Designing a minibinder for a Cryptosporangium sensor histidine kinase

The site on this sensor histidine kinase from Cryptosporangium poses a problem of mixed chemistry. Its largely helical surface puts oily and aromatic side chains among acidic and basic ones, and a partner that covers it pays for any charge it strips of water without offering a counterpart.

The target sequence, possibly a single domain of the protein, is: MLGHSALVYSSPDEFLTCATDYVRQGLVAGDSVVLATAQAPGILTALGPLAERVEVVDEQSWHRIPAWTIGAYARRAERAARGGHRLRALVELRWENAAVTGDWERYESVLNSALAALSVDLCCAYDTRTVPADVLAAARHTHPSTRNAAGLQDSTAYMTTGDFLAANPHPDRLPVPAWAATIEFGAAEIPAVRKTALAWALDAGMVEDEAHEFLIAIYEIASNAVEHGGGRGVGRFWADGDLLFCEVRSALPIVDPLIAGYRPPGTAQERGRGLWLARQICERVTIHNNGGATVQLVRSVSSA

The starting binder, 78 residues long, is: DAKYILKALLRLMKRNADLYAEIFYYFEYEGDKLMPDYPDEDDKKDFDKFFDLLDEVDDDDDDEIDEDEIEELIDAFD

In silico complex, binder last:
């Protein structure tokens, strides 16, 4: 099943030794191996001829949208499993952007639940020289194991996904400005929601292809409100700088609001497909249960 | 309108190539919710073309489609 370890290192030599050993162990075992680190060239050099068996992906592209990254692991794990192999990934996230650090700490915890049943081994590297101390501390809570030159050890500070998310909730619901475009809707008004959302996104400067992409997410959340949220909803739309915001409120809460929509849909997860798709489209999706459900979607005007 | 939505979904599949099977599965299950209530002839044509492309991919013994194949599908809509 899922193995998830934090490689905590303090020097380039320690990283290279531990990372190369981790990757080589996977290749010897027949694993499908992925590297998502700016330090991949050093590892490939150390692997010699074995390097041709390793897939290298761009670290920044890999770690752009948390829910997308979880889905990418799941799909690659399924592909590997069809060949009778495990997925193994060595990854290293850049923790320099404090504004999104909490999102990625919650992502590290969420993947323990989302990928639990899959044949995946993940090793997330943390450089003690550059990673903030509070991020290093959180890594002990989000990873069941730690890895260093002495080997693999259980983390005594590990927290279940539920405990971690309760202690580290996602940001408070964003206040909706009074001037936000507002539409109340039931099933009959879904076409009007689509038209309103599209016009708003275009007026905010989104190019047509991007606007229709965001519209798909908005449509799914609005449809969810009608089908599962009590039959009606209230949509609110506003912009702030380069960011577009959509909020949908409905009467019924969403089950498991901190993890909903992260697991790729399958035979056991048919409900929540629209929320999963919204998470693939939007840079942030938050769900707040407060006597009903409030879903807030955030997407930049242009995706880079 | 349906053409733009279908192109947006194809672009999502291209951008998220590792997730295209999940997006295709979503379409098989949820795709009729994207159809306008009163589709015109262009809407029907675009949806038929999209579903034909889905059937072509679904029949492939290799259930992985690469980015070049997705781009060819996008170009087929243009």
């Amino acid at each position: 099943m899922l193995g998830h370890s934090a490689l905590v290192y303090s020097s380039p030599d320690e990283f290279l030794t531990c990372a190369t050993d981790y990757v080589r162990q996977g290749l010897v075992a027949g694993d499908s191996v992925v590297l998502a680190t700016a330090q991949a060239p050093g590892i490939l050099t150390a692997l010699g001829p074995l390097a041709e068996r390793v897939e290298v992906v761009d670290e920044q592209s890999w770690h752009r949208i948390p829910a997308w990254t979880i889905g990418a692991y799941a799909r690659r794990a399924e592909r590997a499993a069809r060949g009778g192999h495990r997925l193994r990934a060595l990854v290293e996230l850049r923790w320099e952007n404090a504004a999104v650090t909490g999102d990625w700490e919650r992502y590290e915890s969420v993947l323990n639940s989302a990928l639990a049943a899959l044949s995946v081994d993940l090793c997330c590297a943390y450089d003690t020289r550059t990673v903030p101390a509070d991020v290093l501390a959180a890594a002990r809570h989000t990873h069941p194991s730690t890895r260093n030159a002495a080997g693999l050890q259980d983390s005594t500070a590990y927290m279940t996904t539920g405990d971690f998310l309760a202690a580290n909730p996602h940001p408070d619901r964003l206040p909706v400005p009074a001037w936000a475009a507002t539409i109340e809707f039931g099933a009959a008004e879904i076409p009007a929601v689509r038209k309103t959302a599209l016009a708003w996104a275009l007026d905010a400067g989104m190019v047509e292809d991007e606007a229709h992409e965001f519209l798909i997410a908005i449509y799914e959340i609005a449809s969810n409100a009608v089908e599962h949220g009590g039959g009606r909803g209230v949509g609110r739309f506003w912009a702030d700088g380069d960011l577009l915001f959509c909020e949908v409120r409905s009467a019924l809460p969403i089950v498991d609001p901190l993890i909903a929509g992260y697991r790729p849909p399958g035979t056991a997860q048919e409900r929540g497909r629209g929320l999963w798709l919204a998470r693939q489209i939007c840079e942030r999706v938050t769900i707040h249960n407060n006597g009903g459900a409030t879903v807030q979607l955030v997407r930049s005007v242009s995706s880079a | 309108d349906a053409k733009y939505i279908l192109k947006a979904l194809l672009r999502l599949m291209k951008r998220n190539a590792d997730l295209y099977a999940e997006i295709f599965y979503y379409f098989e299950y949820e795709g009729d919710k994207l159809m306008p209530d009163y589709p015109d002839e262009d809407d029907k044509k675009d949806f038929d073309k999209f579903f034909d492309l889905l059937d072509e991919v679904d029949d492939d013994d290799d259930d992985e489609i690469d980015e070049d194949e997705i781009e060819e599908l996008i170009d087929a809509f243009d």

All structures here are computed, and every gain or loss in binding is a prediction that no measurement has confirmed. Each design is made from, and compared with, the best one so far, called the reference. The first reference is the starting binder, which has no reliably predicted position on the target.

The first design carries N16R, in the loop after the binder's first helix, and the modelled interface improves. The binder now has a defined pose, with Arg16 lying against the target's Trp68. Arginine's long chain and flat, charged tip suit an aromatic ring, which may help settle the complex. This design becomes the reference.

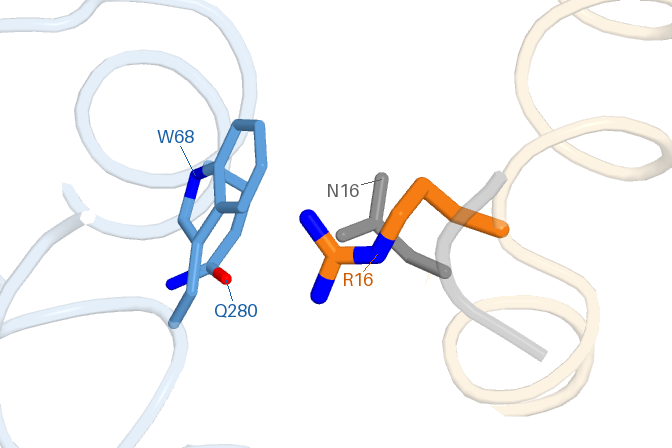
N16R beside the target's Trp68 and Gln280, with the old side chain in gray, the new one in orange and target residues in blue. The close-ups each come from a single predicted structure, whose polar contacts are dashed; the text counts only contacts that most of the models share.

With L19R + E22D + Y25K + D63E, the modelled interface deteriorates sharply, and no dependable pose remains. In the reference, loop residue Leu19 rests on the target's Trp276 and Gln280. On the second helix, Glu22 pairs with the target's Arg75 and touches its Pro265 and Trp276, while Tyr25 meets its Thr267. The binder's Asp63, in another loop, forms a salt bridge to the target's Arg82. All of these are disturbed together, so no single edit can be blamed, and none is kept.

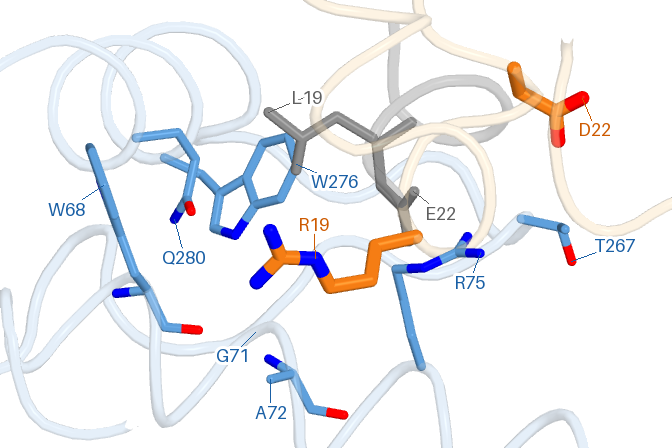
L19R and E22D, laid onto the reference pose, near the target's Trp68, Arg75, Trp276 and Gln280.

D58A, in the third helix, leaves the modelled interface essentially unchanged. Neither aspartate nor alanine makes lasting contact with the target here. A salt bridge from the binder's Glu64 to the target's Arg79 disappears at no evident cost, and the reference stays.

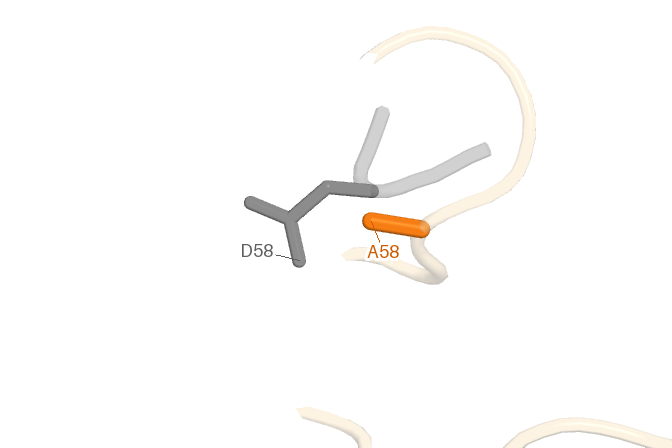
D58A, with the old binder laid onto the new pose and no target residue near enough to draw.

Next comes Y26R, in the second helix, and the modelled interface deteriorates. The binder's Tyr26 hydrogen-bonds to the target's Glu220 and packs against both that residue and Leu277. Arginine might in principle pair with the glutamate, yet the pose becomes uncertain. The position probably needs tyrosine's combination of a rigid ring and a polar tip, so tyrosine is retained.

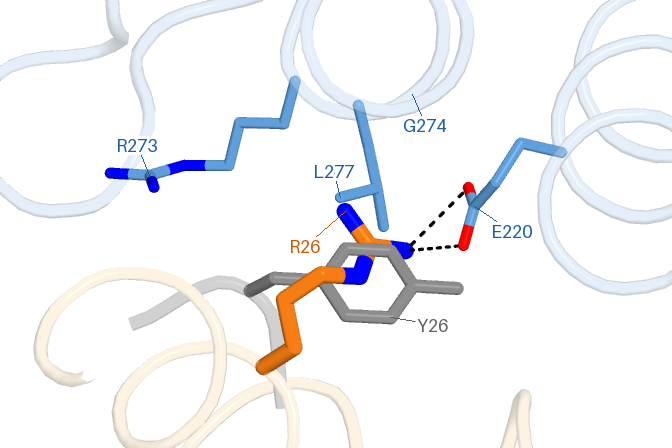
Y26R among the target's Glu220, Arg273, Gly274 and Leu277.

The modelled interface deteriorates severely with L12A. Leu12 reaches from the binder's first helix to the target's Glu213 and Ile281, whereas the alanine design has no trustworthy placement. A methyl group is presumably too small to fill that space, and the edit is dropped.

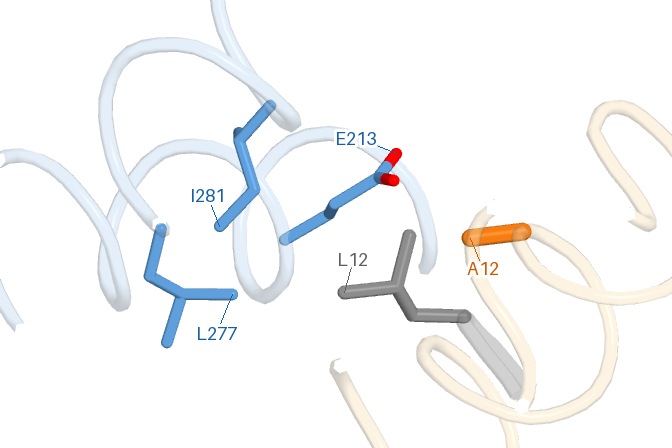
L12A facing the target's Glu213, Leu277 and Ile281.

R16L returns to the loop, and the modelled interface deteriorates greatly. Arg16's contact with the target's Trp68 goes, along with any clear pose. Since both asparagine and leucine fare worse here, arginine's reach or charge seems to matter more than simple polarity or oiliness. Arg16 stays.

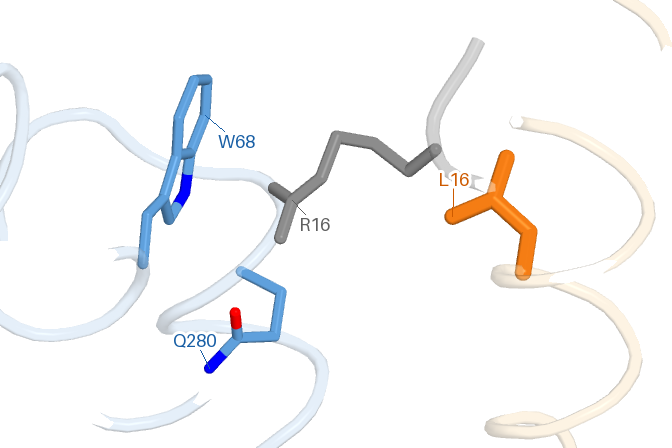
R16L, laid onto the reference pose, beside the target's Trp68 and Gln280.

Under R15Y, in the first helix, the modelled interface deteriorates. The binder's Arg15 forms a salt bridge with the target's Glu213 but also sits near a like charge, the target's Arg299. Tyrosine removes both attraction and repulsion, and the binder no longer docks convincingly. The salt bridge apparently outweighs the awkward neighbour, and the reference stands.

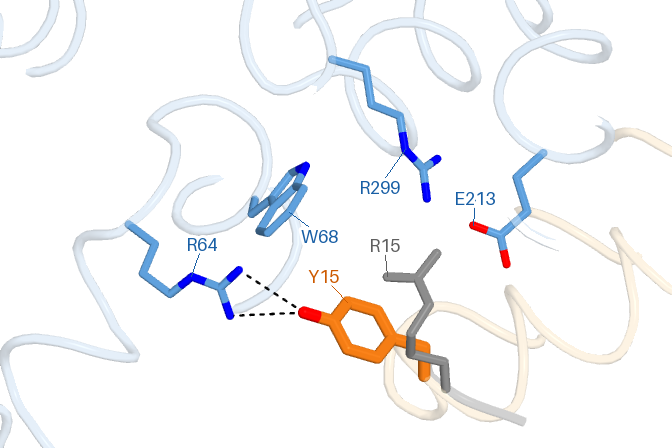
R15Y with the target's Arg64, Trp68, Glu213 and Arg299.

E22K reverses a charge on the second helix, and the modelled interface deteriorates. Where the binder's Glu22 pairs with the target's Arg75 and lies against Pro265 and Trp276, lysine yields no reliable pose. Putting a positive charge near that arginine is a likely cause. The edit is discarded.

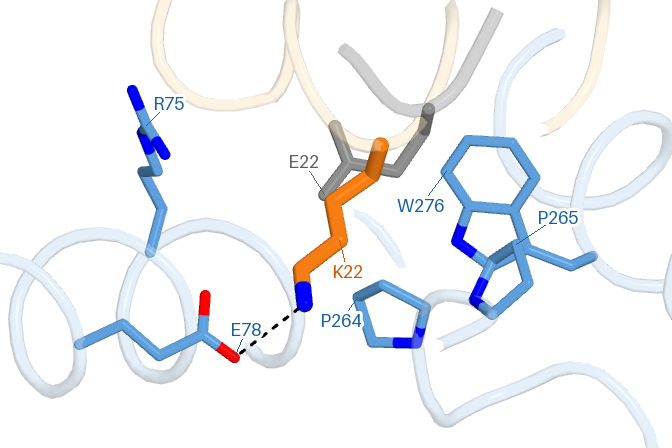
E22K near the target's Arg75, Glu78, Pro264, Pro265 and Trp276.

With L9A, in the first helix, the modelled interface improves. Leu9 packs against the target's Ile216, which alanine only grazes. Elsewhere, the binder's Tyr25, Tyr26 and Tyr29 gain contact with the target's Arg273, Gly274 and Glu270, respectively. Packing is lost between Arg16 and the target's Trp68, Leu19 and its Trp276, and Tyr26 and its Glu220. The smaller side chain may let the helices settle differently, though the contacts alone do not explain the gain. This is the new reference.

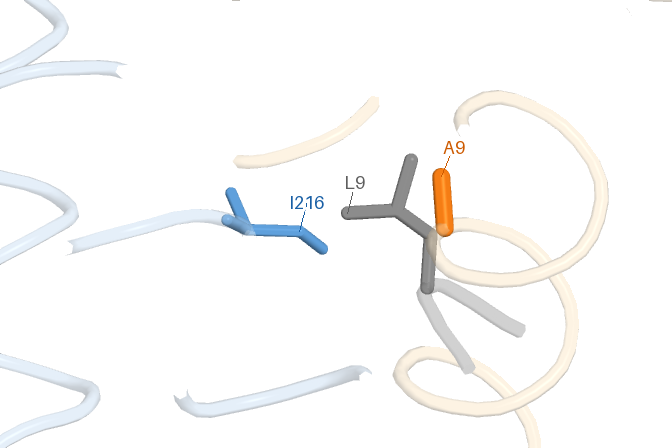
L9A next to the target's Ile216.

A8G, one position earlier, makes no appreciable difference to the modelled interface. Ala8 rests on the target's His212, while glycine merely brushes Asp209, His212, Glu213 and Ile216. The binder's Lys33 also loses a hydrogen bond to the target's Asn224. The methyl group seems to contribute little, but removing it gains nothing, so alanine remains.

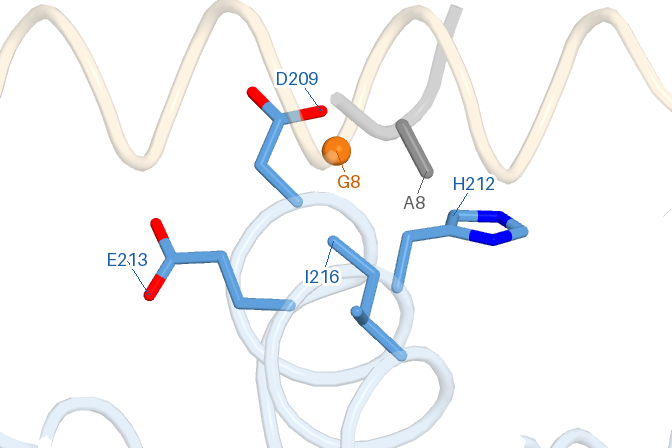
A8G facing the target's Asp209, His212, Glu213 and Ile216.

The modelled interface improves with the loop edit L19N. Leucine simply packs on the target's Gln280, whereas asparagine hydrogen-bonds to it and touches Gly71, plausibly a better match for an amide. The pose also shifts, so that bond may be only part of the reason. The binder's Tyr4 and Ala8 reach the target's Glu208 and Glu213, and Arg16 regains Trp68. Tyr25 and Tyr26 leave the target's Arg273 and Gly274, and Glu22 gives up its salt bridge to Arg75, which is evidently dispensable in this pose. Asn19 is carried forward.

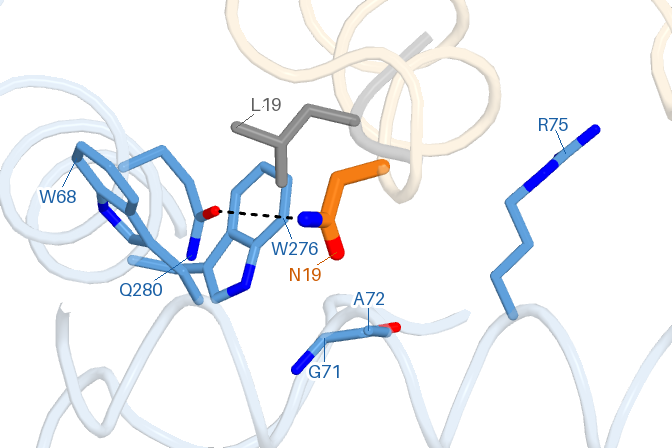
L19N, with the old binder laid onto the new pose, near the target's Trp68, Gly71, Trp276 and Gln280.

F27E, in the second helix, makes the modelled interface deteriorate drastically. The binder's Phe27 covers the target's Ile216 and Leu277, and with glutamate no credible pose is found. Losing the ring and pressing a charge against oily side chains are probably both costly. Phenylalanine is kept.

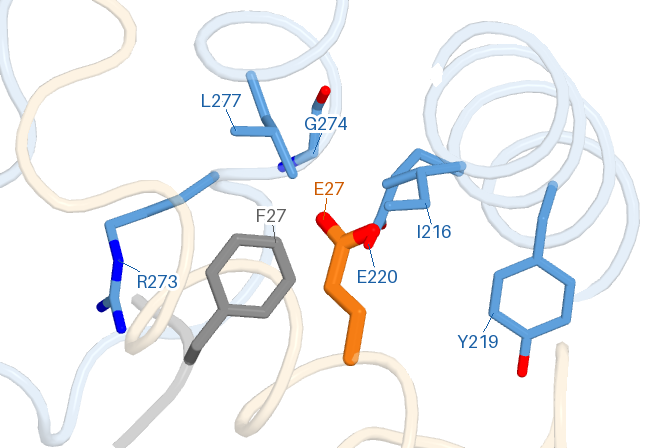
F27E, laid onto the reference pose, near the target's Ile216, Tyr219, Glu220 and Leu277.

For K7R + L12I + Y29D + Y38F, the modelled interface improves. On the first helix, Arg7 forms a salt bridge to the target's Asp209 where lysine had no stable partner, and Ile12 keeps leucine's contacts with Glu213 and Ile281. On the second, Asp29 exchanges tyrosine's packing on the target's Ala268 for a salt bridge to Arg273. Loop position 38 makes no steady contact either way.

The binder's Arg11 also gains a salt bridge to the target's Glu213. Its Asp18 trades contacts with the target's Ala72 and Arg76 for a backbone hydrogen bond with Arg75, and its Asn19 leaves Gly71. Better charge matching is a reasonable reading, but no edit is isolated. All four enter the reference.

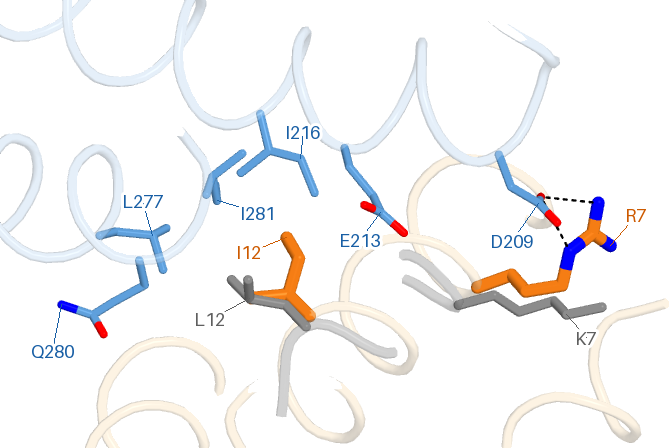
L12I and K7R with the target's Asp209, Glu213, Ile216, Leu277 and Ile281.

I12L + D18N + D29N + P36D follows, and the modelled interface deteriorates markedly. Leu12 keeps the target's Ile281 but loses Glu213. In the loop, Asn18 lacks the backbone hydrogen bond with the target's Arg75 and only skims the surface. Asn29 loses the salt bridge to Arg273, and Asp36 loses proline's slight touch on the target's Arg194.

The binder's Arg11 and Arg15 also part from the target's Glu213 and Trp68, respectively, and its Glu30 approaches a like charge, the target's Glu227. Arg16 moves its hydrogen bond to the backbone of the target's Gln280, and Tyr25 regains Arg273. Weaker charge pairing may be responsible, but the edits cannot be separated, and the reference is unchanged.

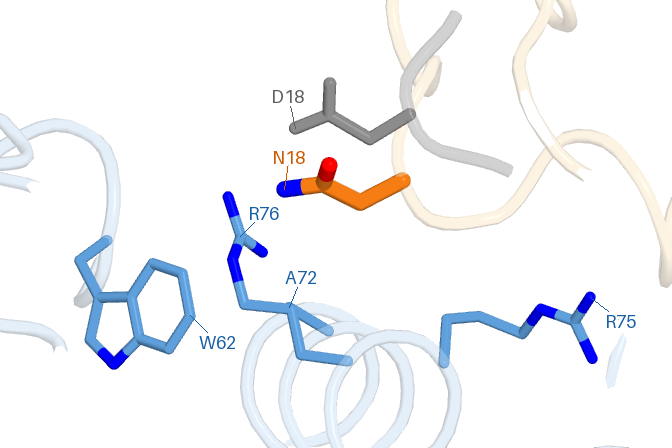
D18N near the target's Trp62, Ala72, Arg75 and Arg76.

With R7K + A8G + R11D + L34M, the modelled interface deteriorates steeply, leaving no dependable pose. In the reference, the binder's Arg7 pairs with the target's Asp209, Ala8 packs on His212 and Glu213, Arg11 pairs with Asp209 and Glu213, and Leu34 reaches Ile216 from the second helix. R11D is a natural suspect because it sets an acid against acids, but it is never tested alone. These edits are discarded.

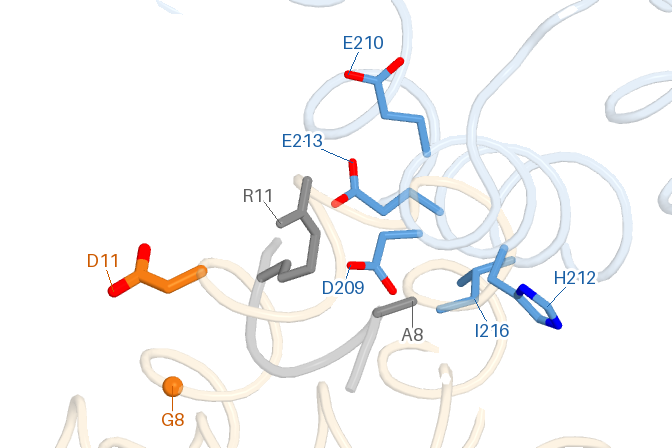
R11D and A8G, laid onto the reference pose, facing the target's Asp209, Glu210, His212 and Glu213.

The best design overall therefore carries K7R + L9A + L12I + N16R + L19N + Y29D + Y38F. Its modelled interface is confidently placed and greatly improved over the start.

Its sequence is: DAKYILRAALRIMKRRADNYAEIFYYFEDEGDKLMPDFPDEDDKKDFDKFFDLLDEVDDDDDDEIDEDEIEELIDAFD

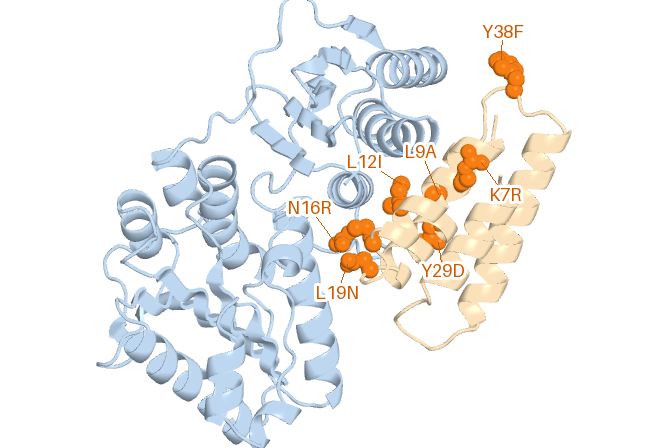
The final complex, with the target in pale blue, the binder in pale orange and side chains that differ from the start as orange spheres.

The predictions favor a binder that covers the target's Ile216, Leu277 and Ile281 with leucine or isoleucine at position 12 and phenylalanine at 27, alongside Tyr26 bonding to the target's Glu220. Around that core they favor arginines at binder positions 7, 11 and 15 facing the target's Asp209 and Glu213, and acids at 29 and 30 facing its Arg273, although only Arg15 among these is tested alone. The binder's loop does best with Arg16 against the target's Trp68 and with Asn19, and position 9 prefers alanine to leucine. The final model adds contacts never tested by an edit, including the binder's Ile23 on the target's Trp276, Lys33 with Glu220, and Asp37 with Arg194. The predictions argue against shrinking position 12 to alanine, replacing the rings at 26 or 27 with charges, putting lysine at 22, or giving up the arginines at 15 and 16.